# Reshaping a minibinder against ribosomal protein bS6

The starting design is a 79-residue minibinder made of six strands and a helix. Its target is the small ribosomal subunit protein bS6 from Candidatus Niyogibacteria. The binder's strands rest against the target's strands, while the target's long tail runs along the binder and ends in a helix that lies against the binder's own.

Target sequence: MEKESDPRLYEISYLVKADDDQSAAVEAASVSGAIEKEHGIVTSQNSPVRKTLSYPVDGAKDGWWGWIKFMAKPEVLAAIEGELKEIKQIFRFSIFKINKADMAERPARKRRVVPVPPAEKTDIAEIDKKLEEMLGN

Starting design: GEVTFEFEDDVLRARARSRRWRITLYFVRDKDGWELQAVRINGELYPMYGLRYPADASDEEIAGFALLVLERLERKLNQ

Structure prediction before any mutation:
């Protein structure tokens, strides 16, 4: 039989501009609303967490970081992304397909890739700076 | 801890597991290069931006960069 457009499991991470807990919740609802408008089903999410940014993003010194796990048909992802791009309070977002290993914490079986040193000069200080920013100092 | 690499479509998942930490780095490739866009630590997902690597890097080269990032992250988590 022909396959139907089965929903797949996705996770979105996002960073929004907000003034307080209440306005951050409004922006988080805008993200989940875009998903639900396209008939996605939110399965879990956090309350967004305020983080002081290491440097301003679009003039803001703080951002609110959140995630949503949802099910949606793959063909609607472009529409969800388009709707989110229209929301000026969203600084960034990324949508990832969730596989079994991510949910169960069980690694997939793969041929091992043998890493080699990076081909170009690597700025370790920049790596450290970005990781510290992610962790909130 | 064992480190594994999984390439699927234009996403590299680099995983490290130790006694305290389960880490996944999500690198996404587009025409402008690879970028680390998210990090999962003990189940919780953190957005990222700004760490990039050339798009035409071999699997071994981007895995090498991912391994370096994993090492730096584990050091910070263990402080």
């Amino acid at each position: 039989m022909e396959k139907e457009s089965d929903p797949r499991l996705y996770e979105i991470s996002y960073l929004v501009k907000a003034d307080d807990d209440q306005s951050a919740a409004v922006e988080a609802a805008s993200v989940s609303g875009a998903i639900e408008k396209e008939h996605g089903i939110v399965t879990s999410q956090n309350s967004p967490v305020r983080k002081t940014l290491s440097y301003p993003v679009d003039g803001a010194k703080d951002g609110w970081w959140g995630w949503i796990k949802f099910m949606a048909k793959p063909e609607v992802l472009a529409a969800i992304e388009g709707e989110l791009k229209e929301i000026k309070q969203i600084f960034r977002f990324s949508i990832f397909k969730i596989n079994k290993a991510d949910m169960a914490e069980r690694p997939a079986r793969k041929r091992r890739v043998v890493p080699v040193p990076p081909a170009e000069k690597t700025d370790i200080a920049e790596i450290d700076k970005k990781l510290e920013e992610m962790l909130g100092n | 801890g064992e480190v594994t690499f999984e390439f699927e479509d234009d996403v590299l998942r680099a995983r490290a597991r130790s006694r305290r930490w389960r880490i996944t780095l999500y690198f996404v490739r587009d025409k402008d290069g690879w970028e680390l866009q998210a990090v999962r630590i003990n189940g919780e997902l953190y957005p990222m931006y700004g760490l990039r690597y050339p798009a035409d890097a071999s699997d071994e080269e981007i895995a090498g960069f991912a391994l370096l990032v994993l090492e730096r992250l584990e050091r910070k988590l263990n402080q």

All structures and binding outcomes here are computed, not measured. A script picks the replacements and applies them to the running best. Replaced residues are always the binder's, and the residues they touch are the target's.

## 1. R40->M

Binder R40, on strand 4, forms a salt bridge with target E11 but sits near the positive K69. Would methionine be an upgrade?

Yes, a predicted upgrade, and it is carried forward. The binder shifts, and M40 rests on P7. Relief of charge repulsion may help, though contacts change elsewhere too.

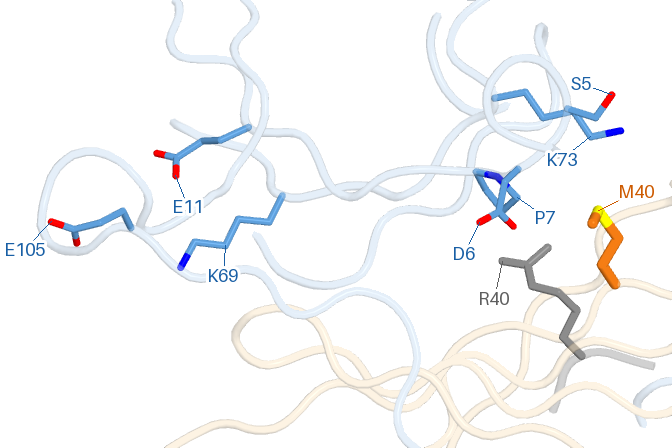
R40->M, with the old side chain gray, the new one orange, and target residues including P7, E11 and K69 blue. In every panel, a dashed line is a polar contact in that particular model; a bond that most other predictions lack is treated as absent in the text.

## 2. Y26->V, M40->I, D59->N, E60->D

Y26 hydrogen-bonds to D6 and, like M40, touches P7. In the helix, D59 pairs with R111 and E60 meets V114 and V116. Does binding increase, decrease or hold?

Predicted binding decreases sharply. No reliable pose emerges, so contacts cannot explain the drop.

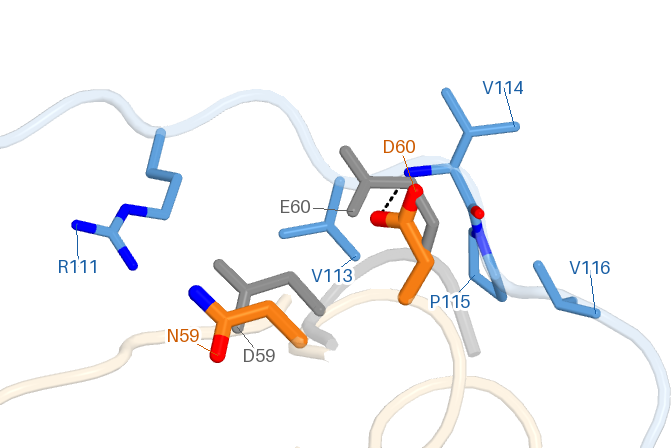
E60->D and D59->N beside target R111, V114 and V116.

## 3. M48->W, D59->P, E60->L, R72->M

M48 and R72 lie against the target's last helix, while D59 and E60 hold R111 and V116. Is this variant worse than the running best?

Yes, it is predicted to be far worse, with no dependable placement. Removing the salt bridges from D59 to R111 and R72 to D128 may contribute.

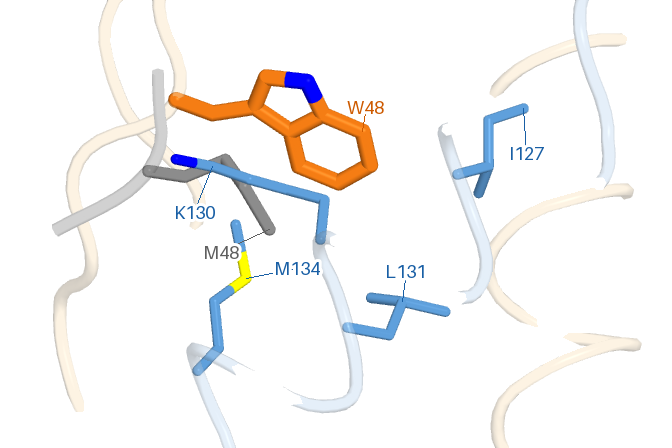
M48->W among target I127, K130, L131 and M134.

## 4. L51->E

L51, on strand 6, touches E126, I127 and K130. Does glutamate sacrifice binding strength?

No, modelled strength is roughly preserved, though the running best keeps leucine. E51 forms a salt bridge with K130 but sits near the negative E126, so gains and costs plausibly cancel.

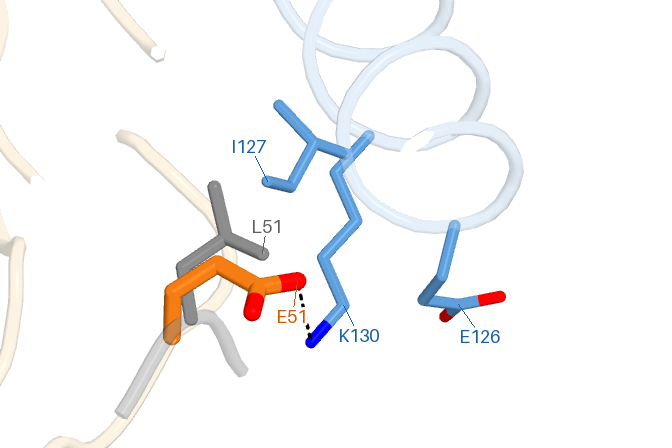
L51->E beside target E126, I127 and K130.

## 5. E2->Y, A38->V, L67->Y, K76->R

E2 has no steady partner, and A38, on strand 4, grazes I41 and M71. In the helix, L67 touches P115 and K76 pairs with D128 and E132. Do these replacements improve or worsen binding?

They improve predicted binding, and all four stay. V38 now packs against I41 and M71, perhaps filling space alanine leaves empty. Y2 brushes R112, Y67 keeps P115, and R76 meets E132 and L135. None can be credited alone.

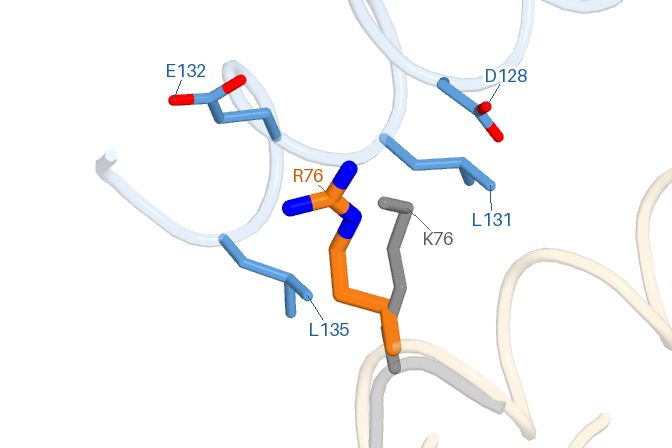
K76->R near target D128, L131, E132 and L135.

## 6. G43->P

The backbone of loop residue G43 hydrogen-bonds to E4 and K73. Is proline a gain or a loss?

Seemingly a loss, by the prediction. Only the K73 bond survives, probably because proline has no backbone NH to donate and restricts the loop's shape.

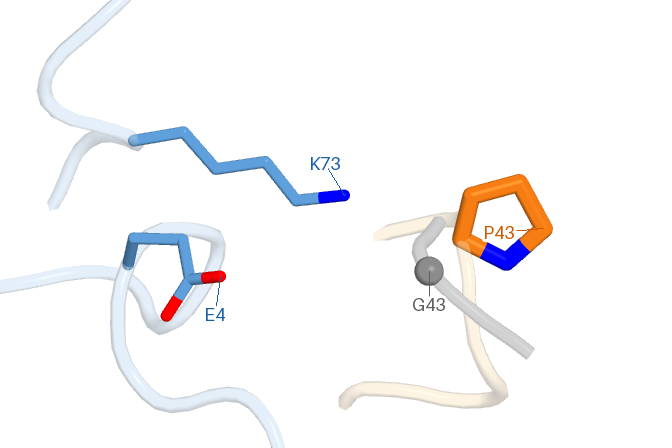
G43->P with target E4 and K73.

## 7. F5->I, E6->F, L45->D

On strand 1, F5 touches P115 and E6 skims R109 and K110. On strand 5, L45 covers P7 and I41. Would swapping all three be an upgrade?

No, a large predicted downgrade. The binder moves: I5 has no steady partner, F6 meets E105, and D45 pairs with K69 near the negative E11. A charge likely suits leucine's former nonpolar patch poorly.

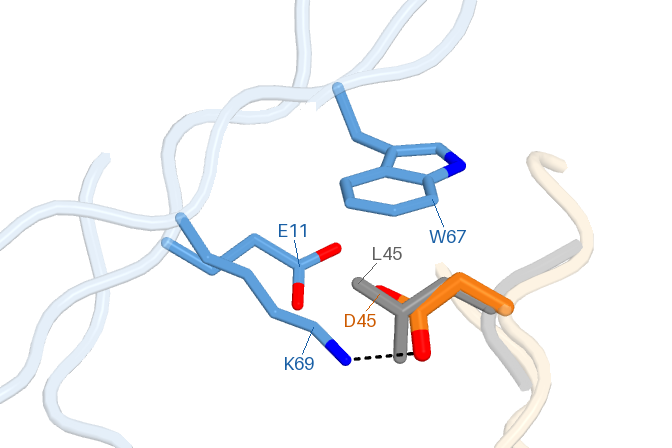
L45->D near target E11, W67 and K69, with the old binder laid onto the new pose.

## 8. F5->W, V38->A, L45->E, P47->D

F5 rests on P115, while V38, L45 and P47 gather around I41. Does binding rise, fall or stay level?

Computed binding falls steeply, and the binder finds no convincing position. Shrinking one side chain and charging two others plausibly spoils the hydrophobic cluster.

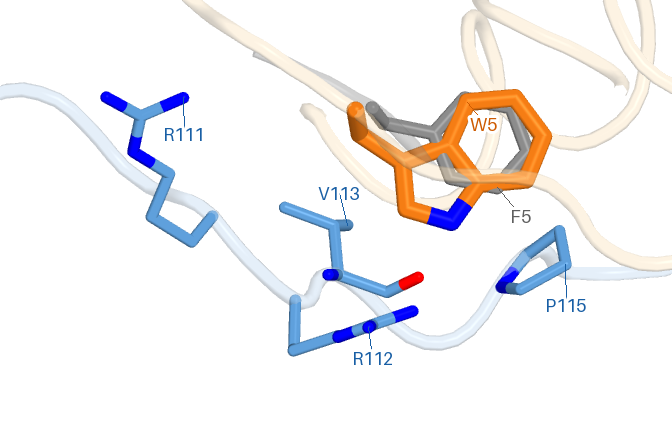
F5->W near target V113 and P115, with the variant laid onto the earlier pose.

## 9. E8->R, Y46->K, Y49->H

Binder E8, on strand 1, pairs with target R8. Y46 touches M134, and Y49 grazes K130. Is this variant worse than the running best?

No, it is predicted to be better and takes over. Despite the like charge of target R8, the new arginine pairs with D102 and hydrogen-bonds to N99 and the backbones of A101 and R106. K46 and H49 keep the old contacts. The new network may help, but it is not tested alone.

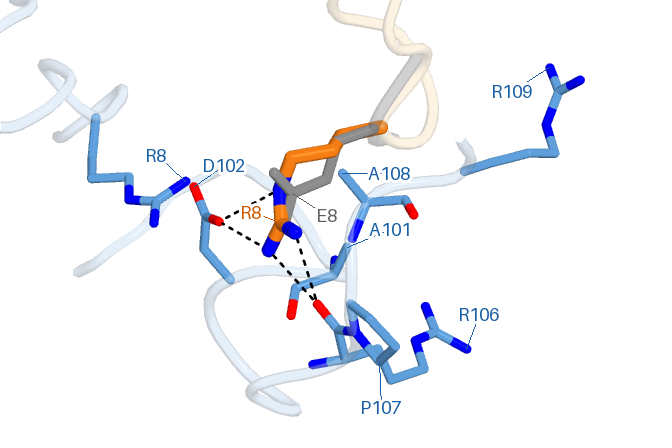
E8->R among target R8, A101, D102 and R106.

## 10. E6->A, Y26->L, G50->A, L73->F

E6 pairs with K110, Y26 bonds to D6, and G50 skims K130. In the helix, L73 nestles among L131, M134 and L135. Does this set sacrifice binding strength?

Yes, much of the predicted strength goes, and the pose is uncertain. Lost polar contacts or crowding by phenylalanine could be responsible.

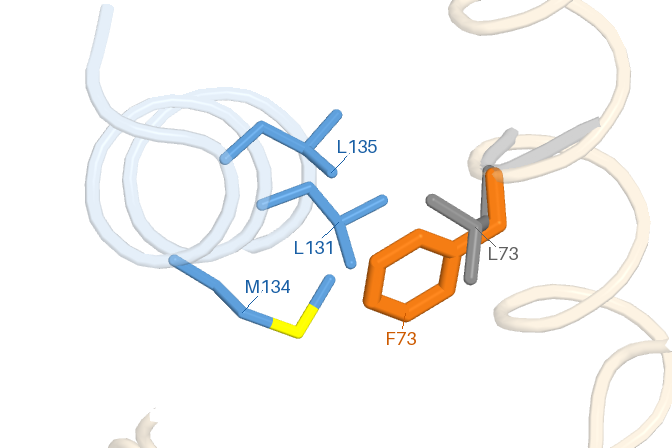
L73->F near target L131, M134 and L135, with the variant laid onto the earlier pose.

## 11. H49->R, L73->M

Loop residue H49 only brushes K130, while L73 touches L131, M134 and L135. Does this pair improve or worsen binding?

It greatly worsens predicted binding. R49 bonds to the backbone of T43, M73 loses L135, and binder R8 loses its bonds to N99, A101 and D102. The cost may therefore extend beyond the replaced positions.

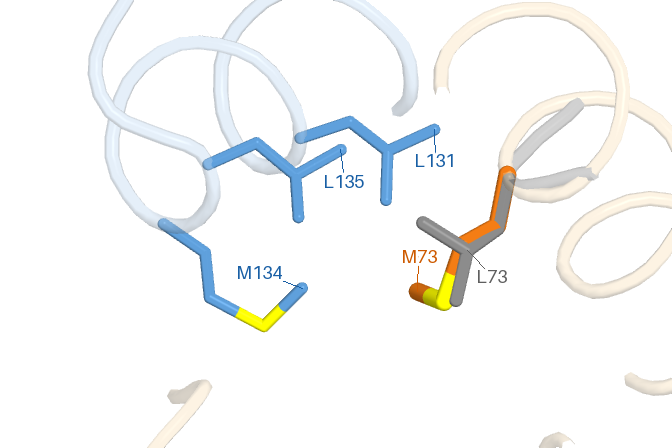
L73->M beside target L131, M134 and L135.

## 12. R8->T, Y26->W, L68->Y

Binder R8 holds A101, D102 and R106, Y26 bonds to D6, and L68 touches P118 and I127. Is this variant a gain or a loss?

Seemingly a loss in modelled binding. T8 touches only M103, and W26 keeps its packing without the D6 hydrogen bond. Y68 adds I124, apparently too little to compensate.

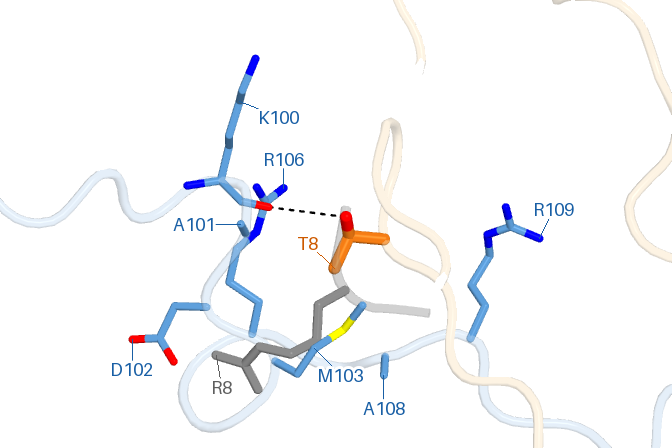
R8->T near target A101, D102, M103 and R106.

## 13. R22->I, L45->E, Y53->A

R22 pairs with E4, L45 covers P7 and I41, and Y53 grazes P118 and A119. Would these swaps be an upgrade?

No, a severe predicted downgrade, without a trustworthy pose. A charge at position 45 is again a suspect, as is removing R22's salt bridge.

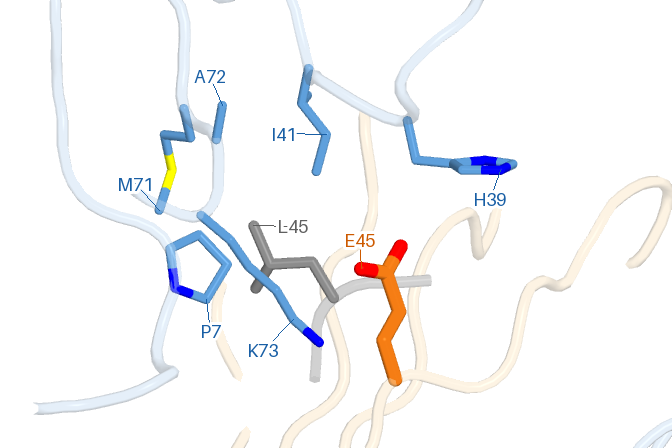
L45->E near target P7, I41, M71 and K73.

## 14. E6->F, F7->M, P47->G, L77->H

E6 pairs with K110, F7 bonds backbone to backbone with R109, P47 touches I41, and L77 touches L135. Is binding increased, decreased or unchanged?

Greatly decreased, the prediction says. F6 cannot form the salt bridge, M7 and G47 make only glancing contact, and H77 has no steady partner. These losses probably add up.

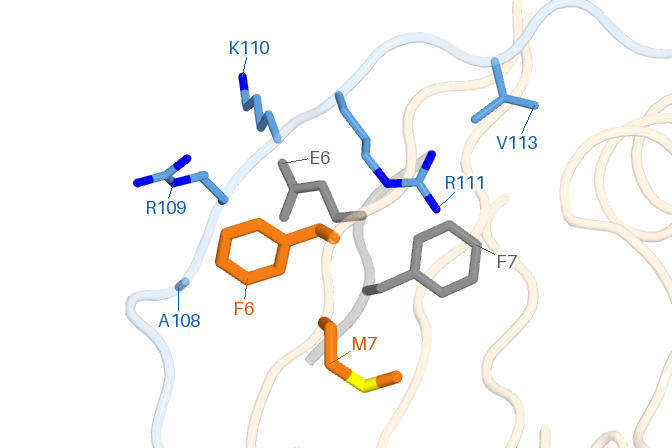
E6->F and F7->M along target A108, R109, K110 and R111.

## 15. E6->D, L45->F, V69->N

E6 touches A108 and K110, L45 covers P7 and I41, and V69, in the helix, meets I127. Is this variant worse than the running best?

Yes, far worse as modelled, with no settled placement. Polar asparagine may suit I127 poorly, and phenylalanine may not fit leucine's space.

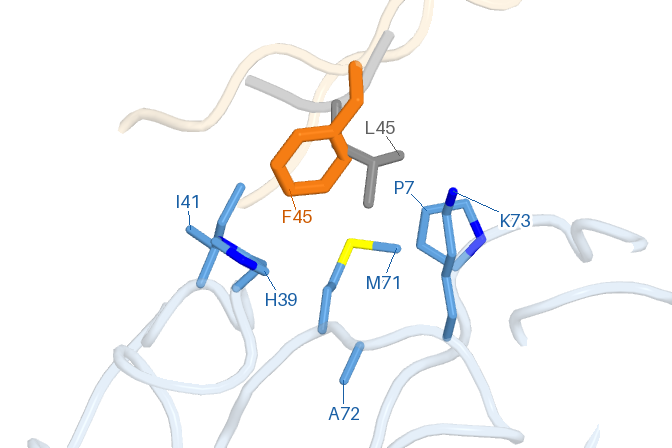
L45->F beside target P7, I41, M71 and K73.

## 16. R8->D, R13->Y, M48->Y, D59->E

Binder R8, R13 and D59 form salt bridges with D102, D6 and R111 respectively, and M48 lies on the target's last helix. Do these replacements sacrifice strength?

Yes, predicted strength drops heavily. D8 makes only faint contacts and Y13 touches D6 without a salt bridge, while Y48 and E59 keep their partners. Losing both arginines is a plausible cause.

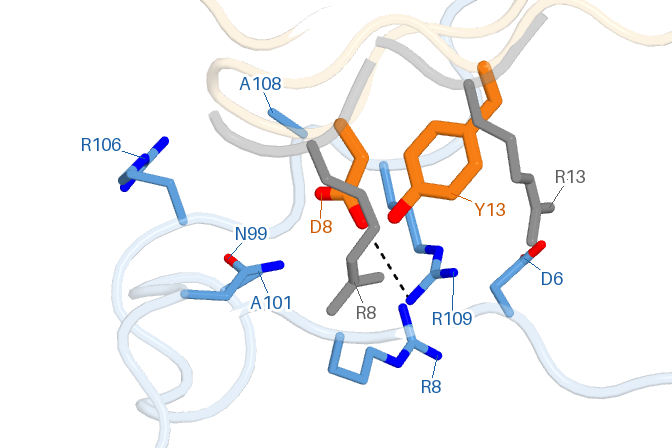
R8->D and R13->Y near target D6, R8, N99 and A101.

## 17. Q37->Y, M40->R, K46->Y, V69->I

Q37 touches T43, M40 meets E4 and P7, K46 rests on M134, and V69 on I127. Does this set improve or worsen binding?

It worsens computed binding considerably. R40 gains salt bridges with E4 and D6 but sits near K73, and binder R22 loses E4. The other three keep their partners. Competition for E4 may matter, but the contacts hardly explain so large a drop.

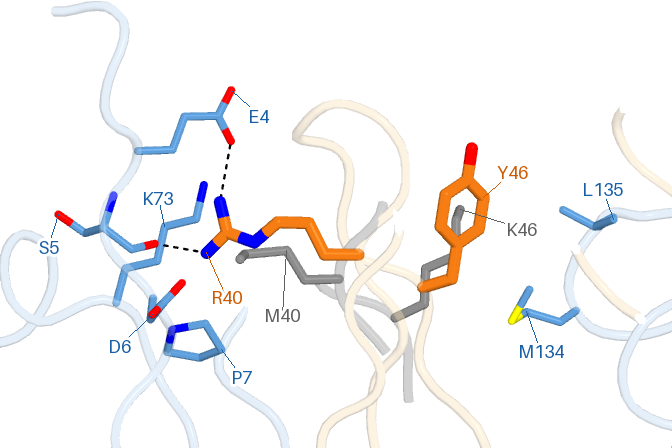
M40->R and K46->Y with target E4, D6, K73 and M134.

## 18. E6->K, D10->G

E6 forms a salt bridge with K110, and loop residue D10 grazes N99. Is this pair a gain or a loss?

Seemingly a gain in predicted binding, and both are kept. K6 and G10 scarcely touch the target, but binder Y2 now hydrogen-bonds to R112, and V3 pairs its backbone with V113. Although F5 leaves P115, strand 1 may settle more favorably along the target's tail.

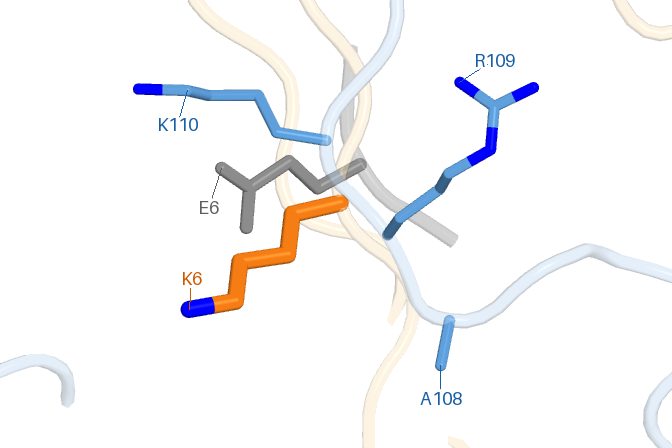
E6->K beside target A108, R109 and K110.

## 19. K31->E, E60->D

Loop residue K31 brushes M103, while E60 touches V113 and bonds to the backbone of V116. Would this pair be an upgrade?

No, a predicted downgrade. E31 has no steady contact, and D60 keeps the V116 bond while engaging V114. Binder Y2, V3 and F5 lose hydrogen bonds, suggesting a disturbed pairing with the tail.

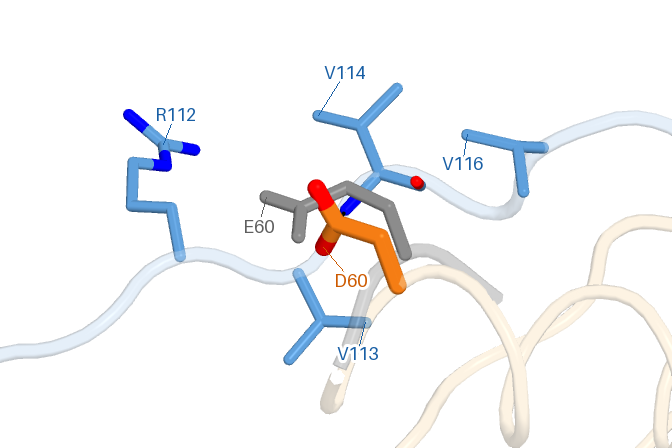
E60->D near target R112, V113, V114 and V116.

## What this target wants

The best design is variant 18, which also carries the replacements from variants 1, 5 and 9. It is predicted to bind far better than the start, with a confidently modelled interface.

Final design: GYVTFKFRDGVLRARARSRRWRITLYFVRDKDGWELQVVMINGELKPMHGLRYPADASDEEIAGFAYLVLERLERRLNQ

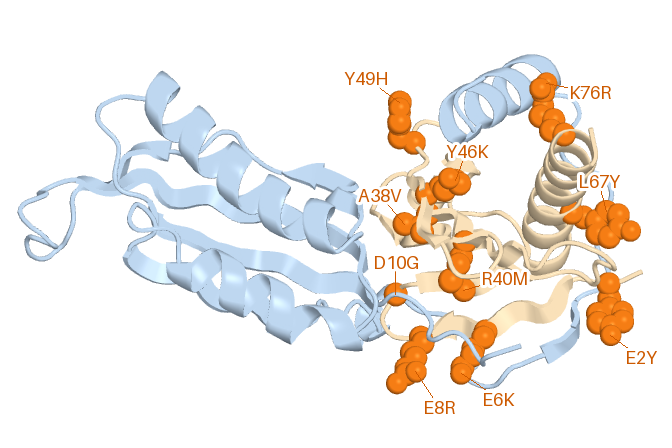
The final complex, with the target pale blue, the binder pale orange, and side chains that differ from the start as orange spheres.

The predictions favor nonpolar side chains on two patches. Binder V38, L45 and P47 gather around target I41, with Y26 nearby covering P7 and M71 and hydrogen-bonding to D6. Binder M48, F65, L68, V69, L73 and L77 line the target's last helix, where R72 and R76 add salt bridges to D128 and E132. Binder position 51 tolerates either leucine or glutamate.

Along the tail, the predictions favor backbone pairing, with binder F5, V3 and E60 bonded to target R111, V113 and V116. They also favor glycine at binder position 43 and methionine over arginine at 40.

Avoid proline at 43. Acids at 45, and replacements of binder R8, Y26, E60 or L73, also accompany weaker predicted binding, though only in combinations, so their individual costs remain uncertain.